# Editing a nanobody against a bacterial PIN domain nuclease

The target is the PIN domain nuclease of a bacterial toxin-antitoxin system.

Target sequence: MRLLLDTHVALWVRVDAPELPDAFRQALLDPGNEPLVSTISLAEIAVKKAVGKLALDQDFRVGLGAVGLDELPFTGAHASALDVLPLLHRDPFDRMLVAQAIAEDLTFLTVDEQCLRYDVRRL

Starting nanobody, numbered sequentially along the chain: EVQLVESGGGVVQPGGSLRLSCVASRITFGIQDIAWYRQTPGNQRDWLATILDNGLTIYADSVKGRFTVSRDNAKNTVYLQMNSLRPEDTALYYCRDWFADYWGQGTLVTVSS

Predicted starting complex, target first:
């Protein structure tokens, strides 16, 4: 399966945080799965760093390969999918991630039950 | 720089309850994701629970059902309500700002008869 991680899950994987659910950890260790981080999550992290909300170690993007995560570009087609996404969740970054997951038929890894109200594939 | 101060620790009997507080000061943007940890002598810190900035809570299996995390953003405070305490809950309890990677000094909880 191609797995799209939300921004919190991506951060938890990057630093091996205990908050990462065991089911997600097992899915990420399965070599049959392809874990992906959206460039939207990279933008969200950059925004948090710029406003002083995040003191993450330098080069979050550079460390993705070391933990088995690949980048997935957010495209104009994904932005078009956002146009028809119902307003069930108010966080714009999360809505962009959900739109991308639906448009690419990805399995979305999130702990946020509000994101799971959308018709998105989940574990 | 952000400072975190834990309080509310003390001595309680088994089966008792305590509420710990984690108060943030010197903050510009409000408190974000706050995690609770505990440590016994000679061991690594154990993660207990995290409350996200949007109010979602995540618990370690060892405390699920007994501990509850909550937040009061107006007071820049996160609480850890600990119920049904056991002697094995005796530890130094810490809060941590997950994103800013700041830790408090800790508050001691002793559960003994």
């Amino acid at each position: 399966m191609r797995l799209l991680l939300d921004t919190h899950v991506a951060l938890w994987v990057r630093v091996d945080a205990p908050e990462l659910p065991d089911a997600f950890r097992q899915a990420l260790l399965d070599p049959g799965n392809e874990p992906l981080v959206s460039t939207i999550s990279l933008a969200e992290i950059a925004v948090k760093k710029a406003v002083g909300k995040l003191a993450l170690d330098q080069d979050f993007r550079v460390g993705l390969g070391a933990v088995g995560l690949d980048e997935l570009p957010f495209t104009g087609a994904h932005a078009s999918a956002l146009d028809v996404l119902p307003l069930l969740h108010r966080d714009p970054f999360d809505r962009m991630l959900v739109a991308q997951a639906i448009a690419e038929d990805l399995t979305f890894l999130t702990v946020d039950e509000q994101c799971l109200r959308y018709d998105v594939r989940r574990l | 720089e952000v400072q975190l101060v834990e309080s509310g620790g003390g001595v309680v009997q088994p089966g008792g309850s305590l509420r710990l507080s984690c108060v943030a000061s010197r903050i510009t943007f409000g408190i974000q994701d706050i995690a609770w940890y505990r440590q016994t002598p000679g061991n690594q810190r154990d993660w207990l629970a995290t409350i996200l900035d949007n109010g979602l809570t995540i618990y370690a299996d060892s405390v699920k059902g007994r501990f509850t995390v909550s937040r009061d953003n107006a007071k820049n405070t996160v609480y850890l309500q600990m119920n049904s305490l056991r002697p094995e809950d005796t530890a130094l309890y810490y809060c941590r700002d997950w994103f800013a990677d700041y830790w408090g000094q800790g508050t001691l909880v002793t559960v003994s008869s």

None of these binders was made or assayed, so every structure and effect on binding is a prediction.

1. The first candidate combined Asp33→Asn in CDR1 with Phe99→Gln in CDR3. Asp33 had hydrogen-bonded to the target's His8, while Phe99 lay against its Leu11 and Leu54 and made a backbone hydrogen bond with its Ala55. The pair was predicted to be harmless but no improvement, so the starting design remained the current lead. Both hydrogen bonds disappeared, and Gln99 met the target's Val15 instead. Compensation may have come from the binder's Gln32, which bonded to the backbone of target Gly52, and its Trp98, which reached target Leu54.

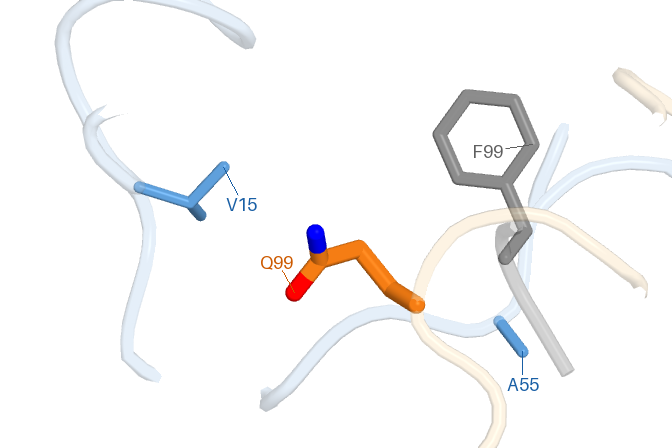
Phe99→Gln near target Val15 and Ala55, with the old binder overlaid on the new pose, the old side chain gray, the new one orange and target residues blue. In every panel, a dashed line is a polar contact in that particular model; the discussion ignores those that don't recur across predictions.

2. Asp53→Gly removed a CDR2 side chain that had only grazed the target's Lys48. This edit was predicted to be very harmful, leaving no reliable model of the complex. So faint a contact did not explain the loss, though the aspartate may have supplied a favorable charge near the lysine or helped to shape the loop.

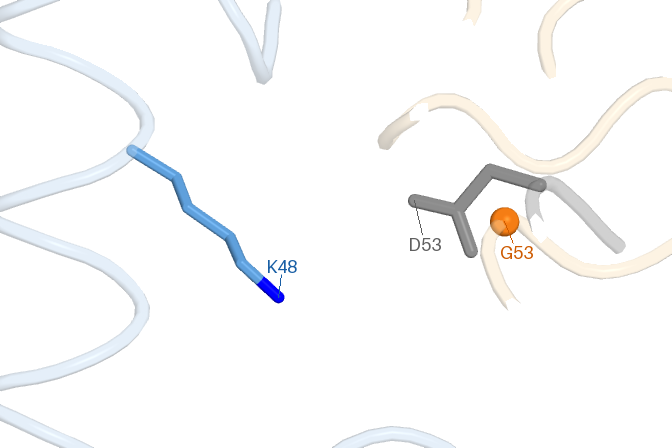
Asp53→Gly beside target Lys48.

3. The next candidate carried Gln32→Met, Ile58→His and Phe99→Asp. On the target, Gln32 had rested against Lys53, Ile58 of CDR2 against Trp12 and Glu19, and Phe99 against the two leucines. Together the edits were predicted to be severely harmful, and the binder could not be placed with confidence. Putting a charge among leucines was a plausible cause, but the other two edits could not be cleared.

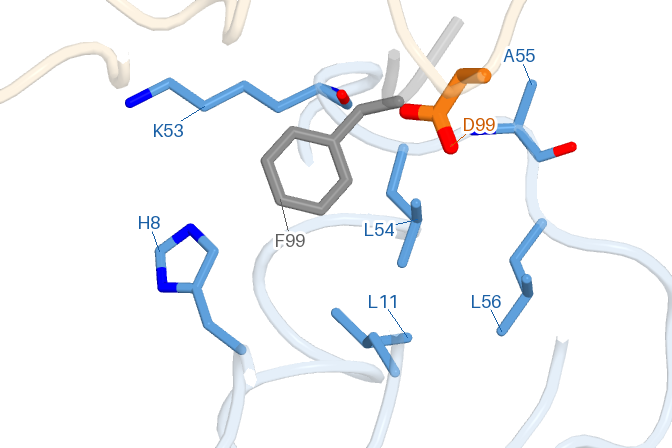
Phe99→Asp overlaid on the earlier pose, near target Leu11, Leu54 and Ala55.

4. Asp53→Trp and Asn54→Leu replaced neighboring CDR2 residues that had lightly brushed the target's Lys48 and Asp112, respectively. The prediction was that they would be very harmful, and no dependable binding pose emerged. Large hydrophobic groups probably suited this charged part of the target poorly, although losing Asp53 might have been enough.

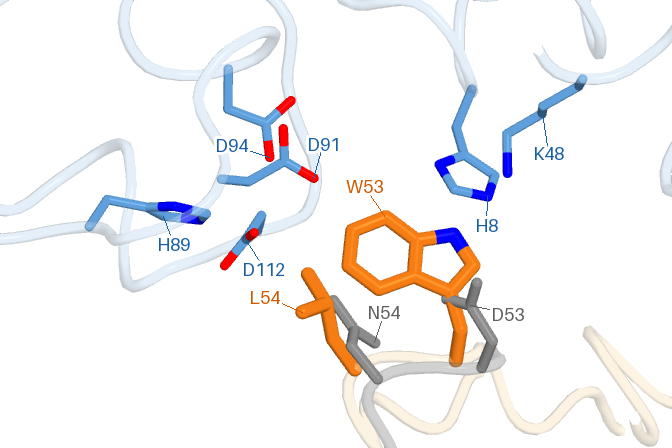
Asp53→Trp and Asn54→Leu overlaid on the earlier pose, near target Lys48, Asp91, Asp94 and Asp112.

5. Phe29→Ile was paired with Phe99→Met. Phe29, in CDR1, had covered the target's Val51, Gly52 and Lys53, and Phe99 had adjoined its Leu11 and Leu54. This combination was predicted to be harmless, roughly matching the current lead without replacing it. Ile29 made no lasting contact, though the binder's Ile31 picked up target Lys53. Met99 kept both leucine contacts and the backbone bond to Ala55, as might be expected of a flexible hydrophobic side chain.

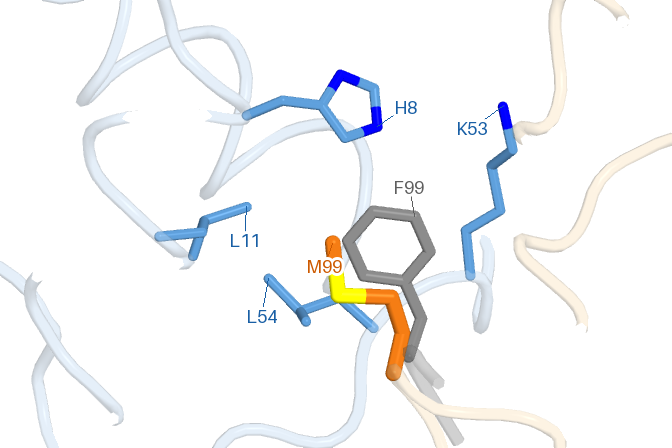
Phe99→Met among target His8, Leu11, Lys53 and Leu54.

6. Phe29→Ile was then tried alone, again removing the ring from the target's Val51, Gly52 and Lys53. By itself it was predicted to be harmful. Ile29 again failed to engage, and the binder's Ile58 lost touch with target Glu19. New contacts from Ile31 to target Lys53 and from Phe99 to target Leu56 apparently fell short of replacing the ring. The comparison suggested that Met99 had offset this cost in the previous candidate.

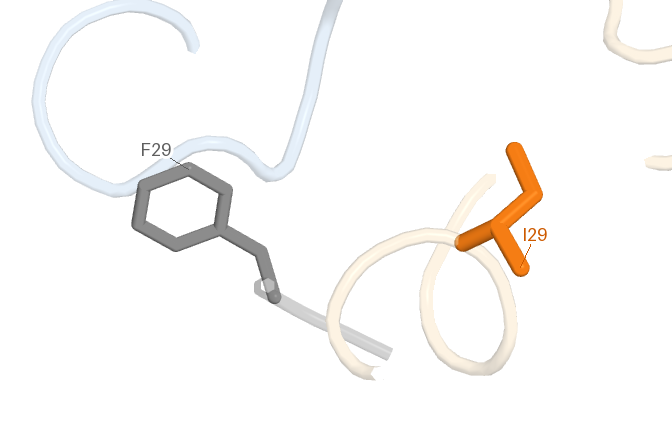
Phe29→Ile with the old binder overlaid on the new pose and no target residue near enough to draw.

7. Asp33→Ser came with two CDR2 edits, Thr50→Tyr and Leu56→Phe. Asp33 had bonded to the target's His8, Thr50 had bonded to its Glu19, and Leu56 had skimmed its Val111 and Asp112. The set was predicted to be harmful. Tyr50 took over the bond to His8 and lay against Trp12 and Glu19, while Phe56 settled on Val111. Both original hydrogen bonds were gone, however, and the binder's Phe29, Ile58 and Trp98 each lost a contact. The added bulk may have unsettled the fit, despite new bonds from its Tyr37 and Asn54.

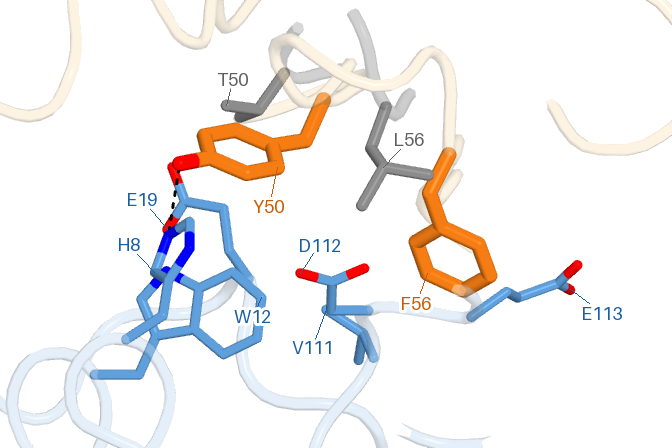
Thr50→Tyr and Leu56→Phe near target His8, Trp12, Glu19, Val111 and Asp112.

8. Asp33→Asn returned alongside Leu52→Ala and Asp53→Thr. Asp33 and the CDR2 residue Leu52 had both engaged the target's His8, and Asp53 had sat at the edge of its Lys48. These edits were predicted to be strongly harmful, with no trustworthy placement of the binder. Because Asn33 had been tolerated in the first candidate, suspicion fell on the shortened side chain at position 52 and on another loss of Asp53.

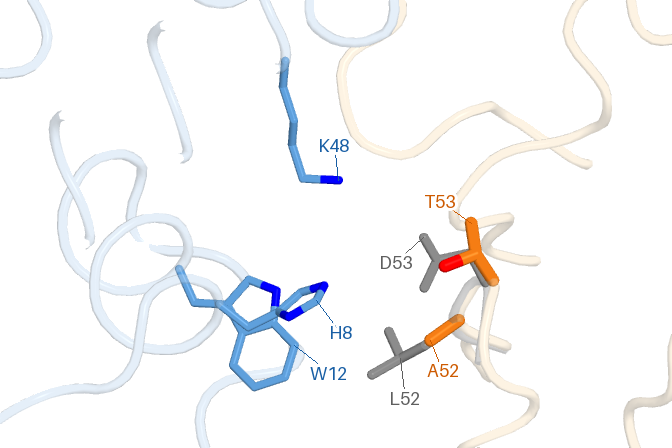
Leu52→Ala and Asp53→Thr overlaid on the earlier pose, near target His8, Trp12 and Lys48.

9. Trp98→Tyr altered a CDR3 residue that had spanned the target's Leu11, Trp12, Val15 and Ala17 and hydrogen-bonded to its Glu19. The substitution was predicted to be harmful. Tyr98 kept the bond and the Ala17 contact but withdrew from Leu11, Trp12 and Val15. The likely cost was leaving this hydrophobic helical patch less covered, with no other residue taking over.

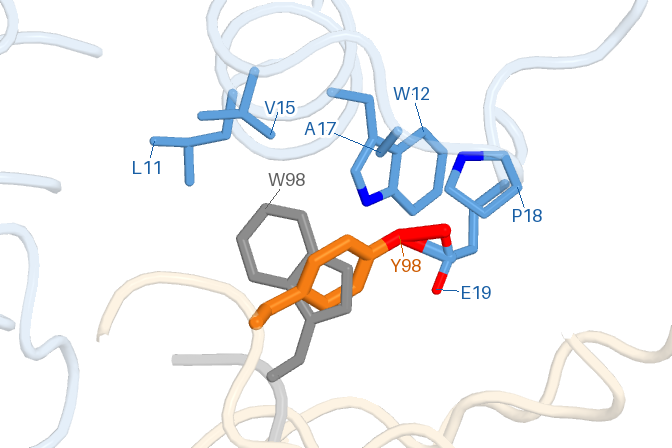
Trp98→Tyr near target Leu11, Trp12, Val15, Ala17 and Glu19.

10. Phe99→Trp enlarged the ring that had lain against the target's Leu11 and Leu54. It was predicted to be helpful, and this candidate became the current lead. Trp99 preserved those contacts and the backbone bond to Ala55 while extending to the target's His8 and Lys48. The binder also gained hydrogen bonds from framework Trp47 to target Glu19 and from Asn54 to target Asp112. The broader ring probably filled the space between the target's helices and loop more completely.

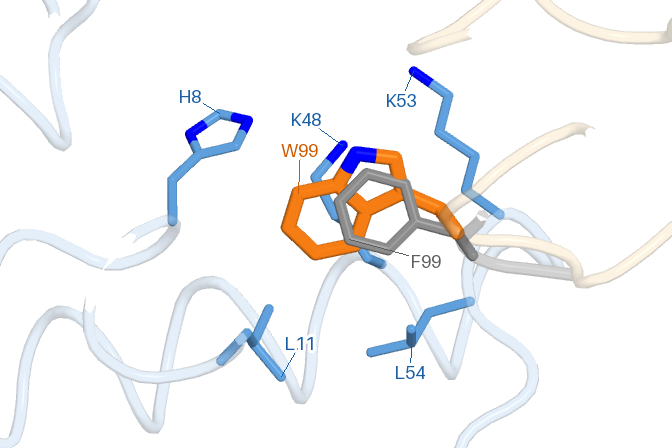
Phe99→Trp among target His8, Leu11, Lys48, Lys53 and Leu54.

11. Phe29→Val, Leu52→Met and Asp101→Asn were made on the Trp99 design. Phe29 had touched the target's Val51 and Lys53, Leu52 its His8, and Asp101 of CDR3, only faintly, its Ala55. The trio was predicted to be very harmful. Met52 added a contact with Trp12, but Val29 held only Lys53, and Asn101 had no stable partner. The newly gained bonds from Trp47 and Asn54 also vanished. Shrinking Phe29 may have contributed, although these modest changes did not fully explain so large a drop.

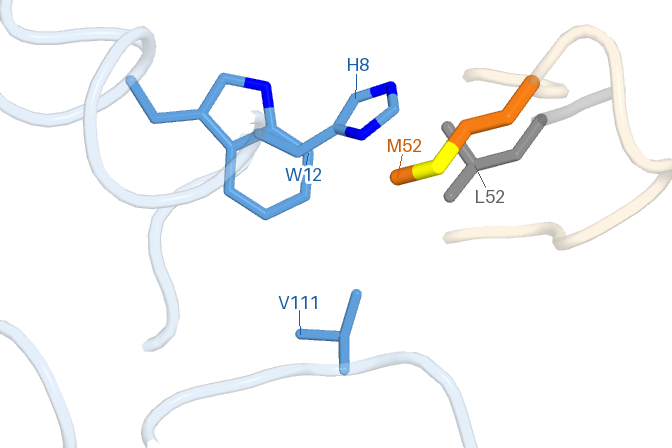
Leu52→Met near target His8, Trp12 and Val111.

12. Another candidate brought together Phe29→Tyr, Ile58→Ala and Asp101→Leu. On the target, Phe29 had met Val51 and Lys53, Ile58 had leaned on Trp12 and Glu19, and Asp101 had just reached Ala55. Predicted to be severely harmful, the edits left the binding mode uncertain. Alanine would have uncovered part of Trp12, but the damage could not be assigned to one edit.

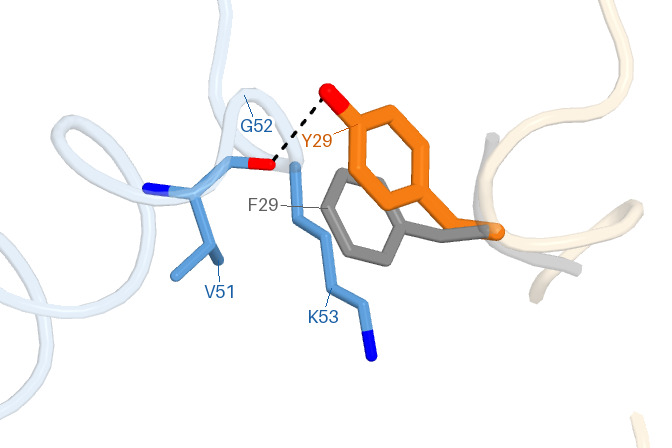
Phe29→Tyr near target Val51, Gly52 and Lys53.

13. Thr50→Lys and Asn54→Pro replaced CDR2 residues that had hydrogen-bonded to the target's Glu19 and Asp112, respectively. This pair was predicted to be very harmful, and no credible complex was obtained. Although lysine can pair with glutamate, it may have been too long for the space that threonine occupied. Proline could not donate the bond to Asp112 and may have distorted the loop.

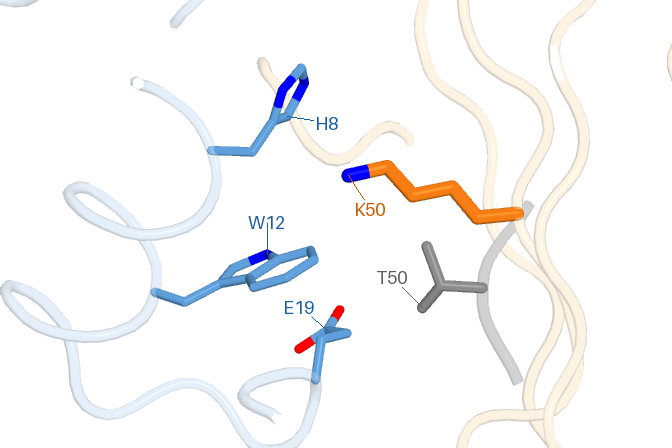
Thr50→Lys near target His8, Trp12 and Glu19.

14. Trp98→Phe and Ala100→Met both fell in CDR3. Trp98 had covered the target's Leu11, Trp12 and Val15 and bonded to its Glu19, while Ala100 had made a backbone hydrogen bond with its Lys53. The two were predicted to be helpful, and both passed into the current lead. Phe98 kept the hydrophobic contacts without the bond, and Met100 stretched along the target's Lys53, Leu54 and Ala55. The bonds from the binder's Trp47 and Asn54 were lost. The added packing along the loop may have outweighed those losses, though neither edit was tried alone.

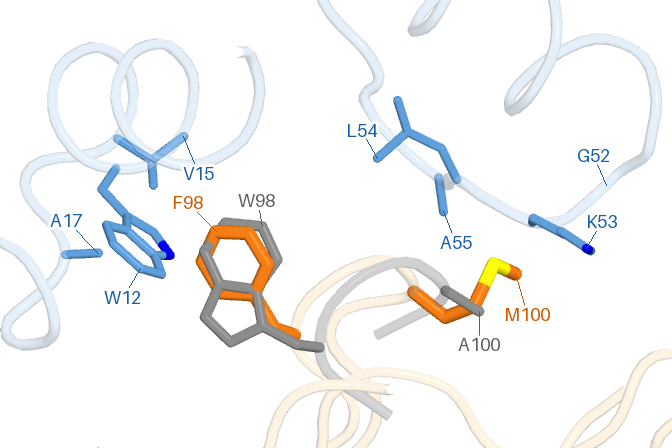
Trp98→Phe and Ala100→Met near target Trp12, Val15, Lys53, Leu54 and Ala55.

15. Leu56→Val, Thr57→Leu and Phe98→Asn followed. Leu56 had rested on the target's Val111, its neighbor Thr57 had made no consistent contact, and Phe98 had covered the target's Leu11, Trp12 and Val15. The combination was predicted to be helpful, and the current lead took on all three. Val56 touched both Val111 and Asp112, Leu57 stayed clear of the target, and Asn98 hydrogen-bonded to Glu19. The binder's Asp53 formed a salt bridge with target Lys48, and its Asn54 regained the bond to Asp112. Trp99 moved from His8 and Lys48 toward Trp12, which may explain why position 98 could now give up the hydrophobic patch when Tyr98 could not.

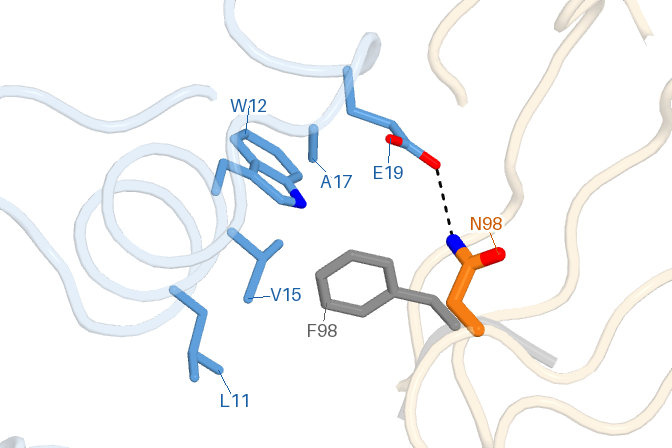
Phe98→Asn near target Leu11, Trp12, Val15 and Glu19.

16. Ile31→Trp, Val56→His and Met100→Ile were introduced together. Ile31, in CDR1, had lacked a regular partner, while Val56 had contacted the target's Val111 and Asp112, and Met100 its Lys53 through Ala55. They were predicted to be very harmful. Trp31 only grazed Lys53, His56 kept Val111 alone, and Ile100 made merely glancing contact with the loop. The shorter, branched isoleucine probably could not follow that surface as methionine had, though the other edits may have shared the cost.

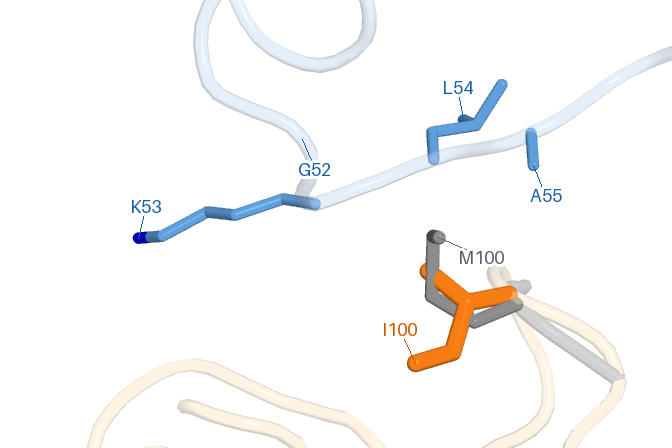
Met100→Ile beside target Gly52, Lys53, Leu54 and Ala55.

17. Gly30→Ile was combined with Leu52→Tyr and Ile58→Leu. Gly30, in CDR1, had made no persistent contact, whereas Leu52 lay against the target's His8 and Trp12, and Ile58 against its Trp12 and Glu19. The result was predicted to be strongly harmful. Ile30 found no partner, while Tyr52 and Leu58 kept the old contacts and both added Val111. However, the Asp53 salt bridge broke and Trp99 slipped from Trp12 toward His8. Crowding around Trp12 may have displaced interactions worth more than those gained.

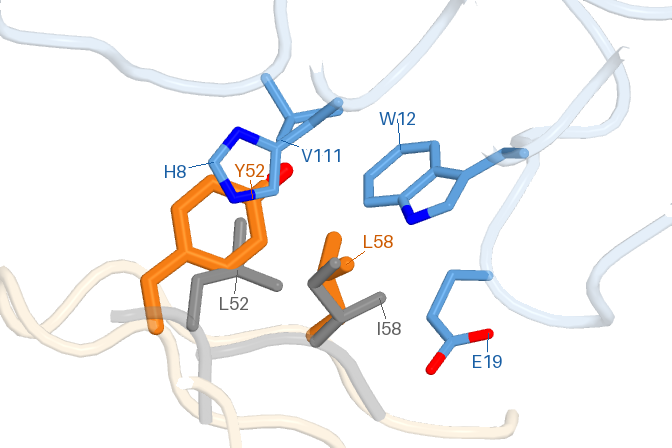
Leu52→Tyr and Ile58→Leu near target His8, Trp12, Glu19 and Val111.

The best design was candidate 15, which differed from the start by Leu56→Val, Thr57→Leu, Trp98→Asn, Phe99→Trp and Ala100→Met. It was predicted to bind far better than the starting nanobody, with a confidently modelled interface.

Final sequence: EVQLVESGGGVVQPGGSLRLSCVASRITFGIQDIAWYRQTPGNQRDWLATILDNGVLIYADSVKGRFTVSRDNAKNTVYLQMNSLRPEDTALYYCRDNWMDYWGQGTLVTVSS

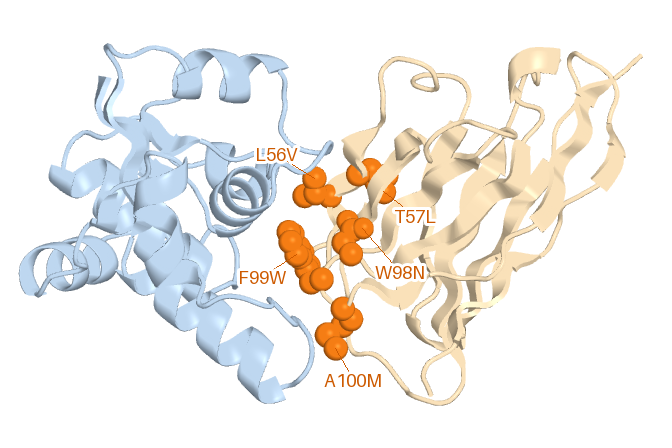
The final complex, with the target pale blue, the binder pale orange and side chains that differ from the start shown as orange spheres.

Overall, the predictions favored hydrophobic cover for the target's Leu11, Trp12, Val15 and Leu54. Tryptophan at binder position 99 supplied it, along with a backbone bond to target Ala55, and was the only edit shown to help alone. Position 98 accepted a small polar partner for target Glu19 in a design where Trp99 covered that patch. A long, flexible methionine at position 100 suited the target's Lys53 to Ala55 loop, and medium aliphatic residues at 52, 56 and 58 suited its His8, Trp12 and Val111.

Around this core, the predictions favored short polar binder residues: Asp33 for target His8, Thr50 for Glu19, Asp53 for Lys48 and Asn54 for Asp112. They argued against replacing Asp53, whose every substitute came with a large predicted loss, and against shrinking Phe29, although its contacts had faded in the final model. Bulkier side chains at 50, 52 and 56, and alanine at 52 or 58, also appeared only in poorer candidates, though always alongside other edits.